A minibinder for an archaeal SCP2 domain-containing protein

The starting design is a helical minibinder of 94 residues that sits against its target, an SCP2 domain-containing protein from Archaea, mainly through its second and third helices. All structures and changes in binding described here are computed predictions, not laboratory observations.

Target sequence: MDELEQLLNEAIEKFKAKIEEDGAIKKELVGIKRTLFINVIDKDGYSFILDGPEIKDFKRGAIDEPDVKVTATEEDFILLFKGELKPMKAWATKRLVVKASIDDLLRVRKFLG

Starting design: DAYDDLKKFVKKLKRENGGDYEFFESLFDLLREAERALEEGDFEEYFADIFFIFELLKKFLYKEIEKNPKYKKYLRLIKDLEKSFYKLYKAFLQ

The predicted pose of the binder on its target:
Amino acid sequence: MDELEQLLNEAIEKFKAKIEEDGAIKKELVGIKRTLFINVIDKDGYSFILDGPEIKDFKRGAIDEPDVKVTATEEDFILLFKGELKPMKAWATKRLVVKASIDDLLRVRKFLG
Amino acid sequence: DAYDDLKKFVKKLKRENGGDYEFFESLFDLLREAERALEEGDFEEYFADIFFIFELLKKFLYKEIEKNPKYKKYLRLIKDLEKSFYKLYKAFLQ
Repeated sequence: MDELEQLLNEAIEKFKAKIEEDGAIKKELVGIKRTLFINVIDKDGYSFILDGPEIKDFKRGAIDEPDVKVTATEEDFILLFKGELKPMKAWATKRLVVKASIDDLLRVRKFLG
Repeated sequence: DAYDDLKKFVKKLKRENGGDYEFFESLFDLLREAERALEEGDFEEYFADIFFIFELLKKFLYKEIEKNPKYKKYLRLIKDLEKSFYKLYKAFLQ
């Protein structure tokens, strides 16, 4: 398991724990179904499904027509998930590119605290 | 003042659009966050908030143009204003 895959698994587990401990977040996610693709430049990346409130089917590789697609280099994703690069700074400098609906962009910003 | 121009633009767009209450409330929340970041001297957060607002506005306007081409002028105005903020951001990074 490479470093990015380990960091991503850890981030997913933290998010799952936050969903279980915060009933408001859980309620907001119920009924929301989204496919997500972590597009690692020059690599396969990772994908998973939010079938709210559950996160399912984490795997290496792309998913067709993802609802939310985030793109960065492997190095920048590692910095992001370690907390050494702030998501909004990465986004403002185009080190992180996010393709999503307006509602999903606002939701992603809210959860990337 | 580019920030004041952005605030005035968002207010005018809300008034003329009339329909997307939740979207405009979100934009005003982001503007308040940007204002607070500027007051606190957190310029990295300020510019991040500003460019996020521009991305939301462009996405909104692209959708509105499909319904009514008059919104094309607003998209041009926003792109020009965003360029002004990029010049300010580049100067800040020096």

Binder F52 lies at the center, among target M88, W91, L105, L106 and R109. Around it, binder F23, S26, L56 and K59 cover the nonpolar patch of target I102, L105 and L106, while binder F51 and E55 rest on target W91. Target R109 lies against binder L30 and forms salt bridges with binder E33, E45 and D49. Every replacement is made in the binder, and each variant is built from and compared with the working design, the best so far.

Q: How does the starting design respond to L30A, L56F and K59L?

A: The variant is inferior by the score and is dropped. Binder L30 touches target R109, binder L56 meets target L105 and L106, and binder K59 hydrogen-bonds to the backbone of target A100. The variant cannot be placed reliably, so its contacts are unknown. Alanine offers less surface, phenylalanine needs more room and a leucine side chain cannot hydrogen-bond; any of these could matter.

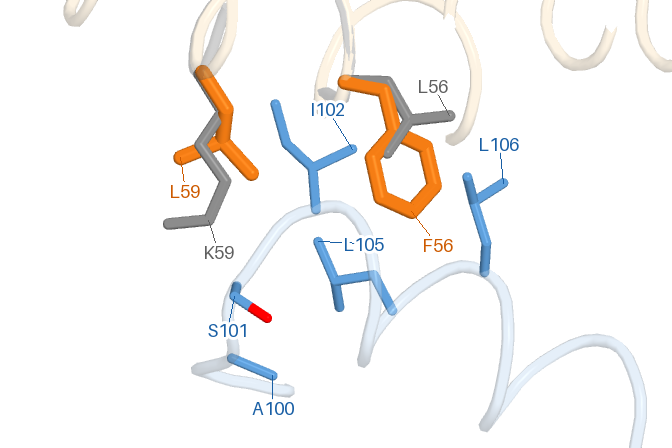
L56F and K59L are overlaid on the earlier pose near target A100, I102, L105 and L106, with old side chains gray, new ones orange and target residues blue. These views use one predicted model apiece and draw its polar contacts as dashes; the discussion ignores those that don't recur across predictions.

Q: What follows from D49E, F51M and F52I?

A: By the score, this variant is far inferior. It alters the salt bridge from binder D49 to target R109 and removes both rings that meet target W91, and no dependable pose emerges. Isoleucine may be too small to span the surface under binder F52, though its effect is not isolated.

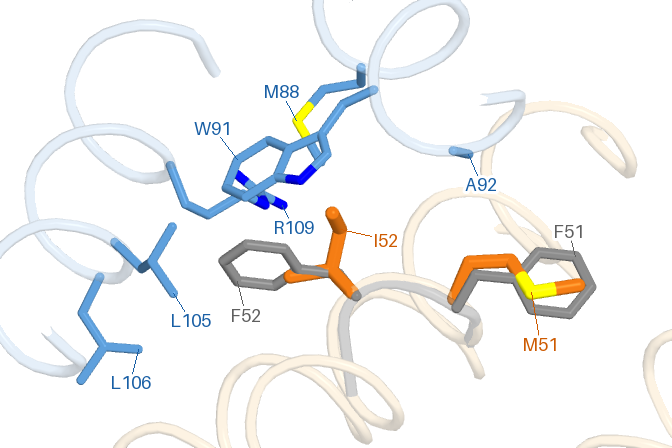
F52I and F51M are shown with target M88, W91, L105, L106 and R109.

Q: How do E44Q, D49S and F51K compare?

A: The result is about level, so the starting design stays. Binder Q44 grazes target K89 as the glutamate does. Binder S49 gives up the bridge to target R109 and touches target M88, while binder K51 stays on target W91 and adds a hydrogen bond to the backbone of target A92. Binder E45 loses its salt bridge and K59 its hydrogen bond, so gains and losses may cancel.

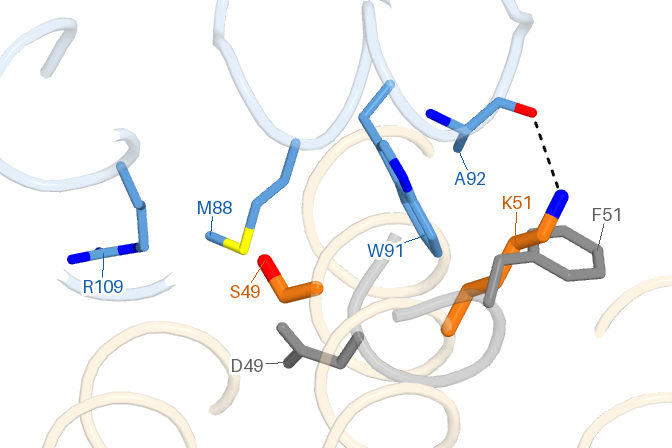
F51K and D49S appear beside target M88, W91, A92 and R109.

Q: What is the effect of E22H, L30I and L56I?

A: This variant is superior by the score and becomes the working design. Binder I56 keeps leucine's contacts with target L105 and L106 and also reaches target I102, suggesting that its branched shape suits the patch. Binder I30 still meets target R109, and position 22 has no stable contact either way. Binder D42 gains a bridge to target K89, while binder E45 and D49 lose theirs to target R109 and binder F51 leaves target W91. No single replacement can take the credit.

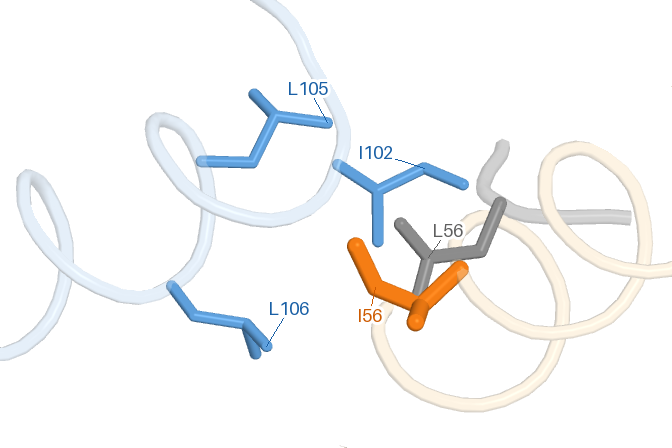
L56I is shown against target I102, L105 and L106.

Q: Where do D29E, I30T and K59R leave the design?

A: They make it inferior by the score and are not kept. Binder R59 adds a hydrogen bond to the backbone of target A100, binder E44 gains a bridge to target K89, and binder position 29 moves its faint contact from target R109 to K110. These contacts do not explain the decline. Binder T30 still touches target R109, but may suit its hydrocarbon stem less than isoleucine does.

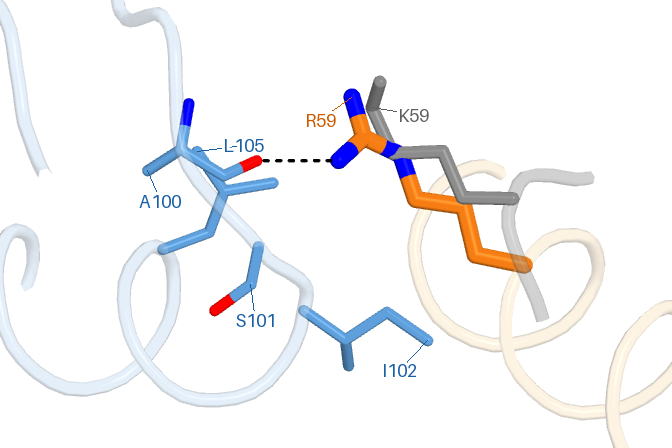
K59R is drawn with target A100, S101, I102 and L105.

Q: What happens with E45N, F52H and K59Q?

A: The score marks this variant as far inferior, and its placement is uncertain. In the working design, binder E45 only skims the target, binder K59 lies on target I102 and L105, and binder F52 fills the center. Putting a smaller, polar histidine in that largely nonpolar site is a plausible cause.

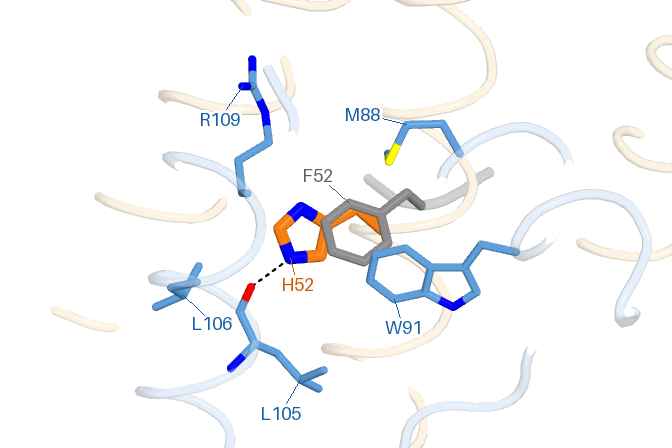
F52H is shown among target M88, W91, L105, L106 and R109.

Q: How does a variant with I30Q, E55I and I56Y fare?

A: It is far inferior by the score, with no trustworthy pose. Beforehand, binder I30 meets target R109, binder E55 meets target W91, and binder I56 fits against target I102, L105 and L106. Tyrosine may crowd that patch, as phenylalanine may in the first variant, but both variants also change position 30.

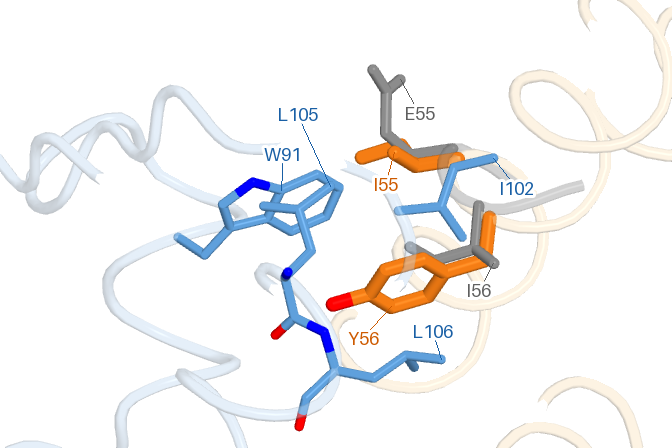
I56Y and E55I are overlaid on the earlier pose beside target W91, I102, L105 and L106.

Q: What do E44D, E55H and E66K do?

A: They leave the score essentially unchanged and are not adopted. Binder D44 stays against target K89, binder H55 stays against target W91, and position 66 has no lasting contact before or after. The tryptophan apparently does not need an acidic partner.

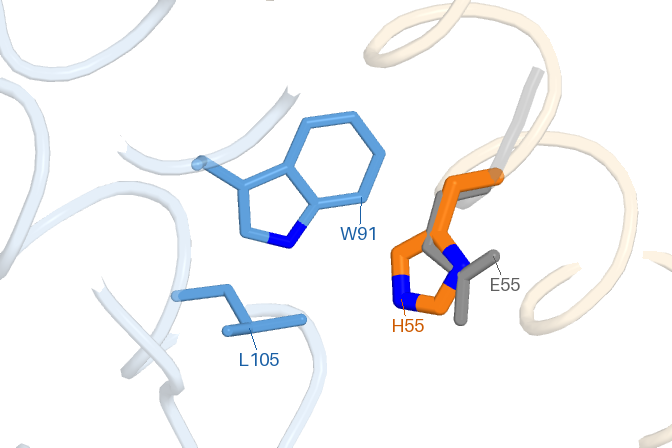
E55H appears next to target W91 and L105.

Q: What comes of S26A, E45Q and E55D?

A: The variant roughly ties with the working design, which is retained. Binder A26 still touches target L106, binder Q45 loses a marginal contact, and binder D55 hydrogen-bonds to target W91 where the glutamate rests against it. The pose shifts: among other changes, binder D49 regains target R109, while binder D42 loses target K89 and binder I56 loses target I102 and L106. The exchanges seem to balance.

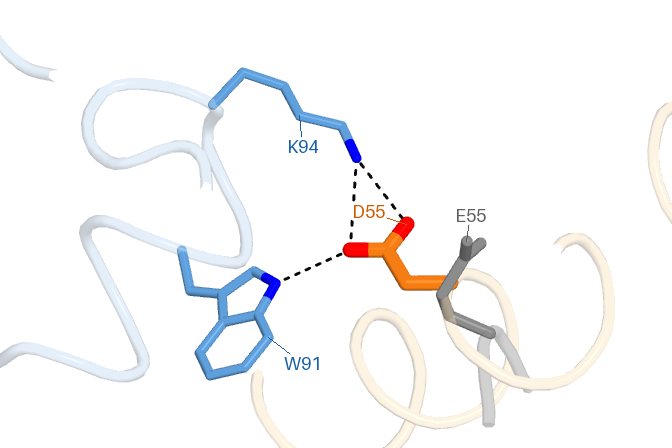
E55D is shown with target W91 and K94.

Q: How does the design take E45M, K59E and F60V?

A: It comes out far inferior by the score and cannot be positioned with confidence. In the working design, binder K59 lies along target I102 and L105, binder F60 brushes target I102, and binder E45 is peripheral. Glutamate may bring a negative charge too close to the nonpolar patch, or valine may weaken the binder's own packing.

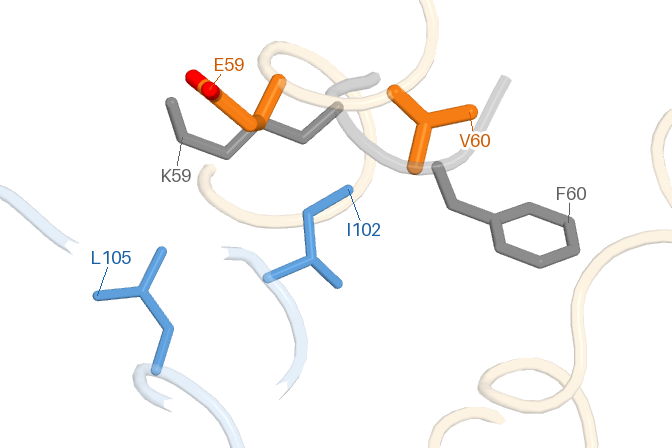
K59E and F60V are drawn beside target I102 and L105.

Q: What results from G18P, F23I and E45M?

A: By the score the variant is superior, and all three replacements carry forward. Binder I23 touches target I102 as the phenylalanine does, while P18 and M45 make no persistent target contact. Elsewhere, binder H22 gains a hydrogen bond to target D103, binder D49 bridges to target R109, and binder E44 takes over from D42 at target K89. The benefit may be indirect, perhaps through a stiffer loop or a different seating of helix 2. E45M alone is thus unlikely to explain the preceding result.

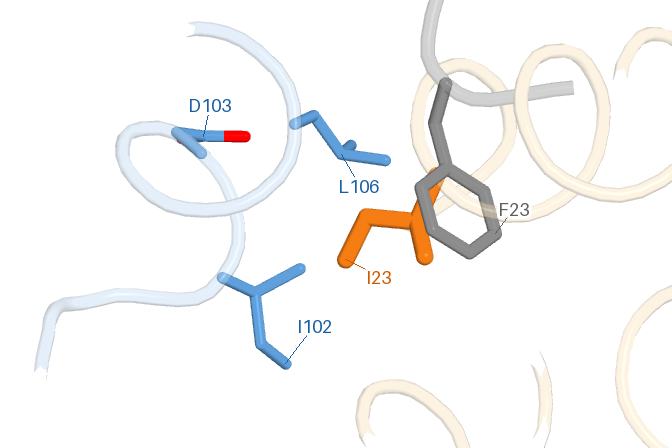
F23I is shown near target I102, D103 and L106.

Q: How do D49Y, F52I and Y89F turn out?

A: A far inferior score rules them out. Binder D49 can no longer offer a charge to target R109, the central ring of binder F52 is gone, and binder Y89, which touches target T93, loses its hydroxyl. No reliable pose reveals the new contacts. Every variant lacking F52 falls steeply, which points to that ring, although it is never changed alone.

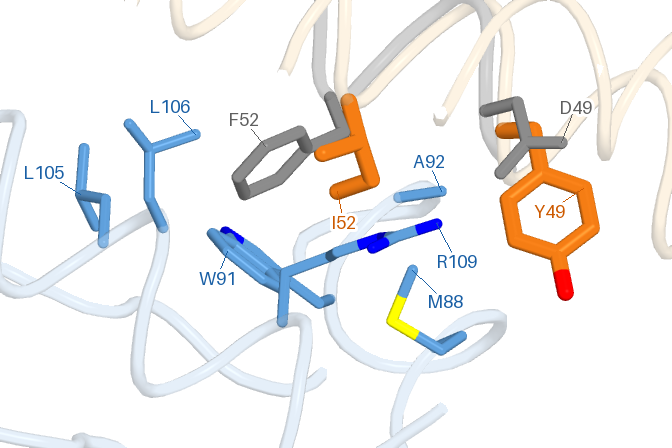
F52I and D49Y appear with target M88, W91, L105, L106 and R109.

Q: What is the outcome of G19K, L38A and K90R?

A: The score is about the same, and the working design stands. None of these binder positions holds a steady target contact with either side chain, which probably explains the tolerance.

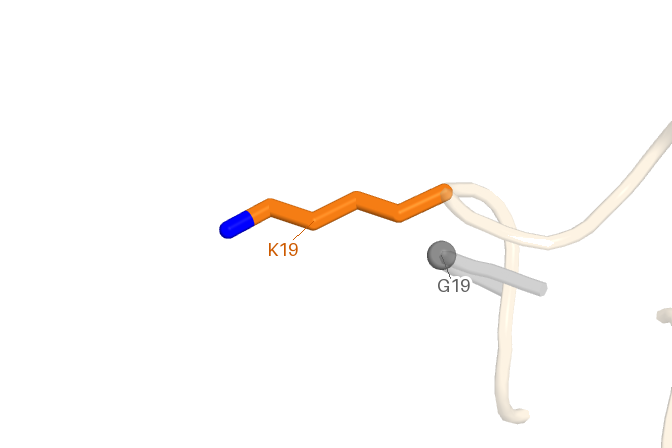
G19K is shown with no target residue near enough to draw.

Q: How does the combination of E33D, E55F and K59M perform?

A: It proves superior by the score and is the new working design. Binder D33 preserves the bridge to target R109. Binder F55 trades glutamate's hydrogen bond to target W91 for packing against target W91 and L105. Binder M59 keeps target I102 and L105 but gives up lysine's contacts with target A100 and S101. Binder M45 also settles on target M88 and K89, and binder D42 bridges to target K89, while binder F52 loses target L106. Broader nonpolar coverage plausibly outweighs the lost hydrogen bonds.

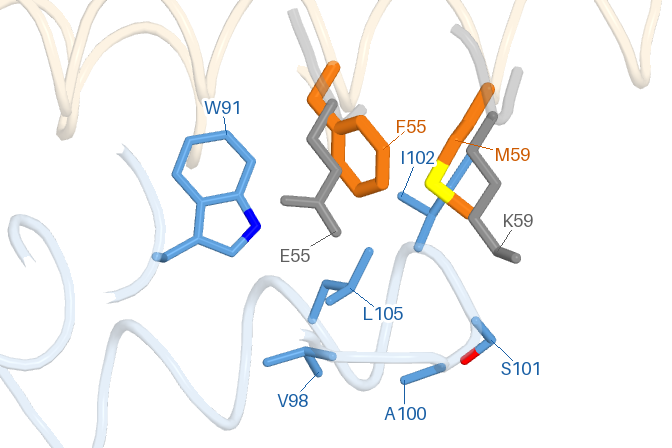
K59M and E55F are drawn with target W91, A100, S101, I102 and L105.

Q: What do D1N, F28L and E40A bring?

A: There is no appreciable change in the score, and they are set aside. Neither the old nor the new side chains engage the target consistently, even though binder positions 28 and 40 belong to an interface helix.

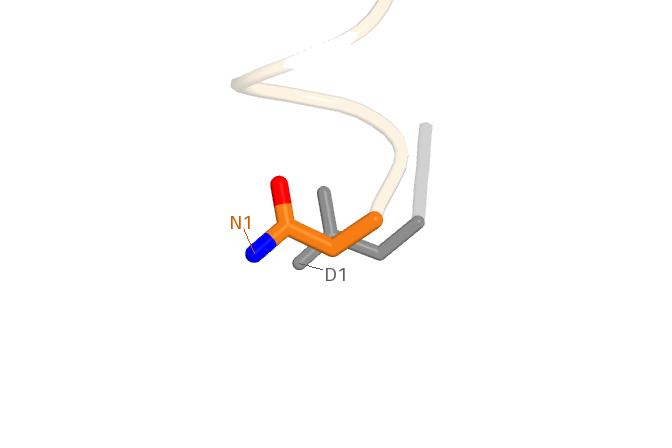
D1N is shown with no target residue in drawing range.

Q: Where does a variant with M59K, K63Q and I78A stand?

A: It is on a par with the working design and does not replace it. Binder K59 covers target I102 and L105 as methionine does, and adds target S101. Binder position 63 still grazes target I102, position 78 stays out of contact, and binder E44 loses its bridge to target K89. Methionine at 59 therefore seems unnecessary for the earlier gain.

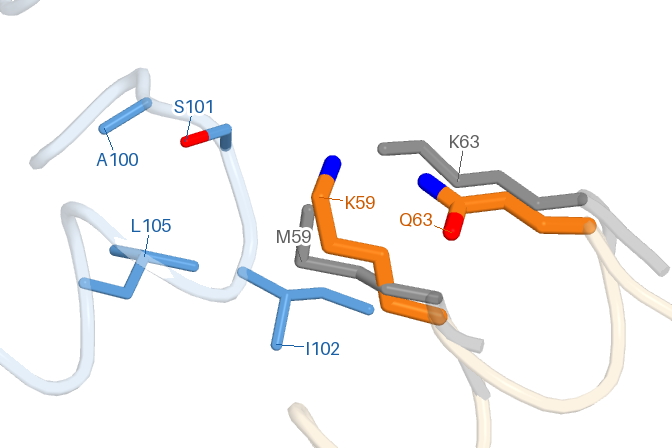
M59K and K63Q appear beside target A100, S101, I102 and L105.

Q: What happens with F55A, M59K and L77E?

A: The variant is inferior by the score and is discarded. Binder A55 touches target W91 but no longer reaches target L105. Binder K59 regains the hydrogen bond to target A100, and binder F51 returns to target W91. Since M59K is tolerated in the preceding variant, the missing ring is a likelier cause, although L77E, which has no stable target contact, could disturb the binder's fold.

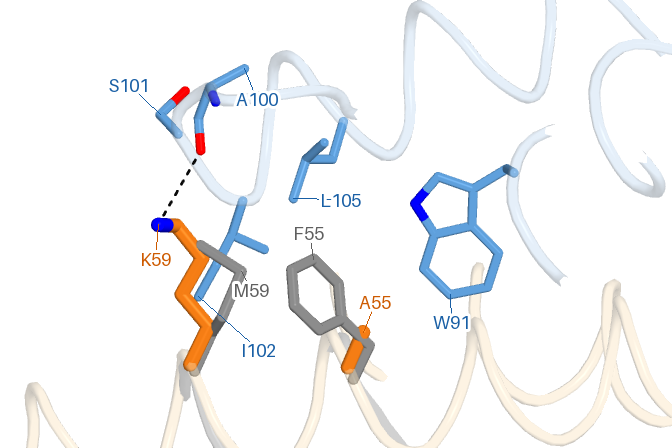
M59K and F55A are shown with target W91, A100, S101, I102 and L105.

The best design overall carries G18P, E22H, F23I, L30I, E33D, E45M, E55F, L56I and K59M. It is far superior to the start by the score, and its interface is predicted with confidence.

Final design: DAYDDLKKFVKKLKRENPGDYHIFESLFDILRDAERALEEGDFEMYFADIFFIFFILKMFLYKEIEKNPKYKKYLRLIKDLEKSFYKLYKAFLQ

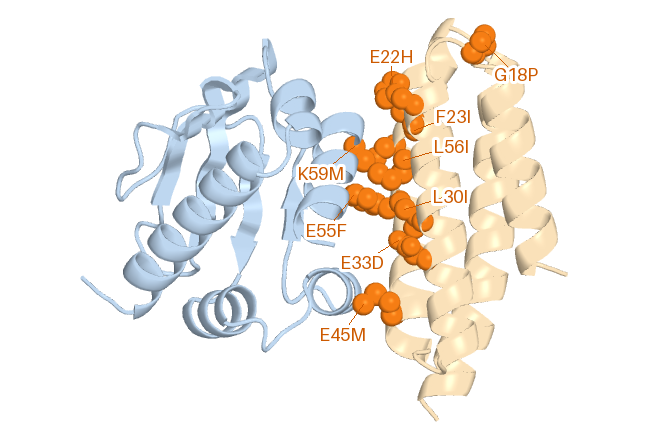
The whole final complex has the target in pale blue, the binder in pale orange and the side chains that differ from the start as orange spheres.

Against this target, the predictions favor a nonpolar center with two aromatic rings: binder F52 among target M88, W91, L105 and R109, and binder F55 on target W91 and L105. Beside them, they favor branched aliphatic side chains, with binder I23 and I56 on the patch around target I102 and L106, and binder I30 against target R109. Binder position 59 does well with a long, flexible methionine or lysine. At the rim, the favored design sets binder D33 and D49 against target R109, binder D42 and E44 against target K89, and binder H22 against target D103, though individual salt bridges come and go.

The predictions disfavor variants that replace binder F52, shrink F55 to alanine, or place an aromatic ring at 56, a small or polar residue at 30, or glutamate at 59. Because the replacements come in groups, each of these is an inference, but together they suggest keeping the nonpolar center closely fitted and placing acidic groups at its edge.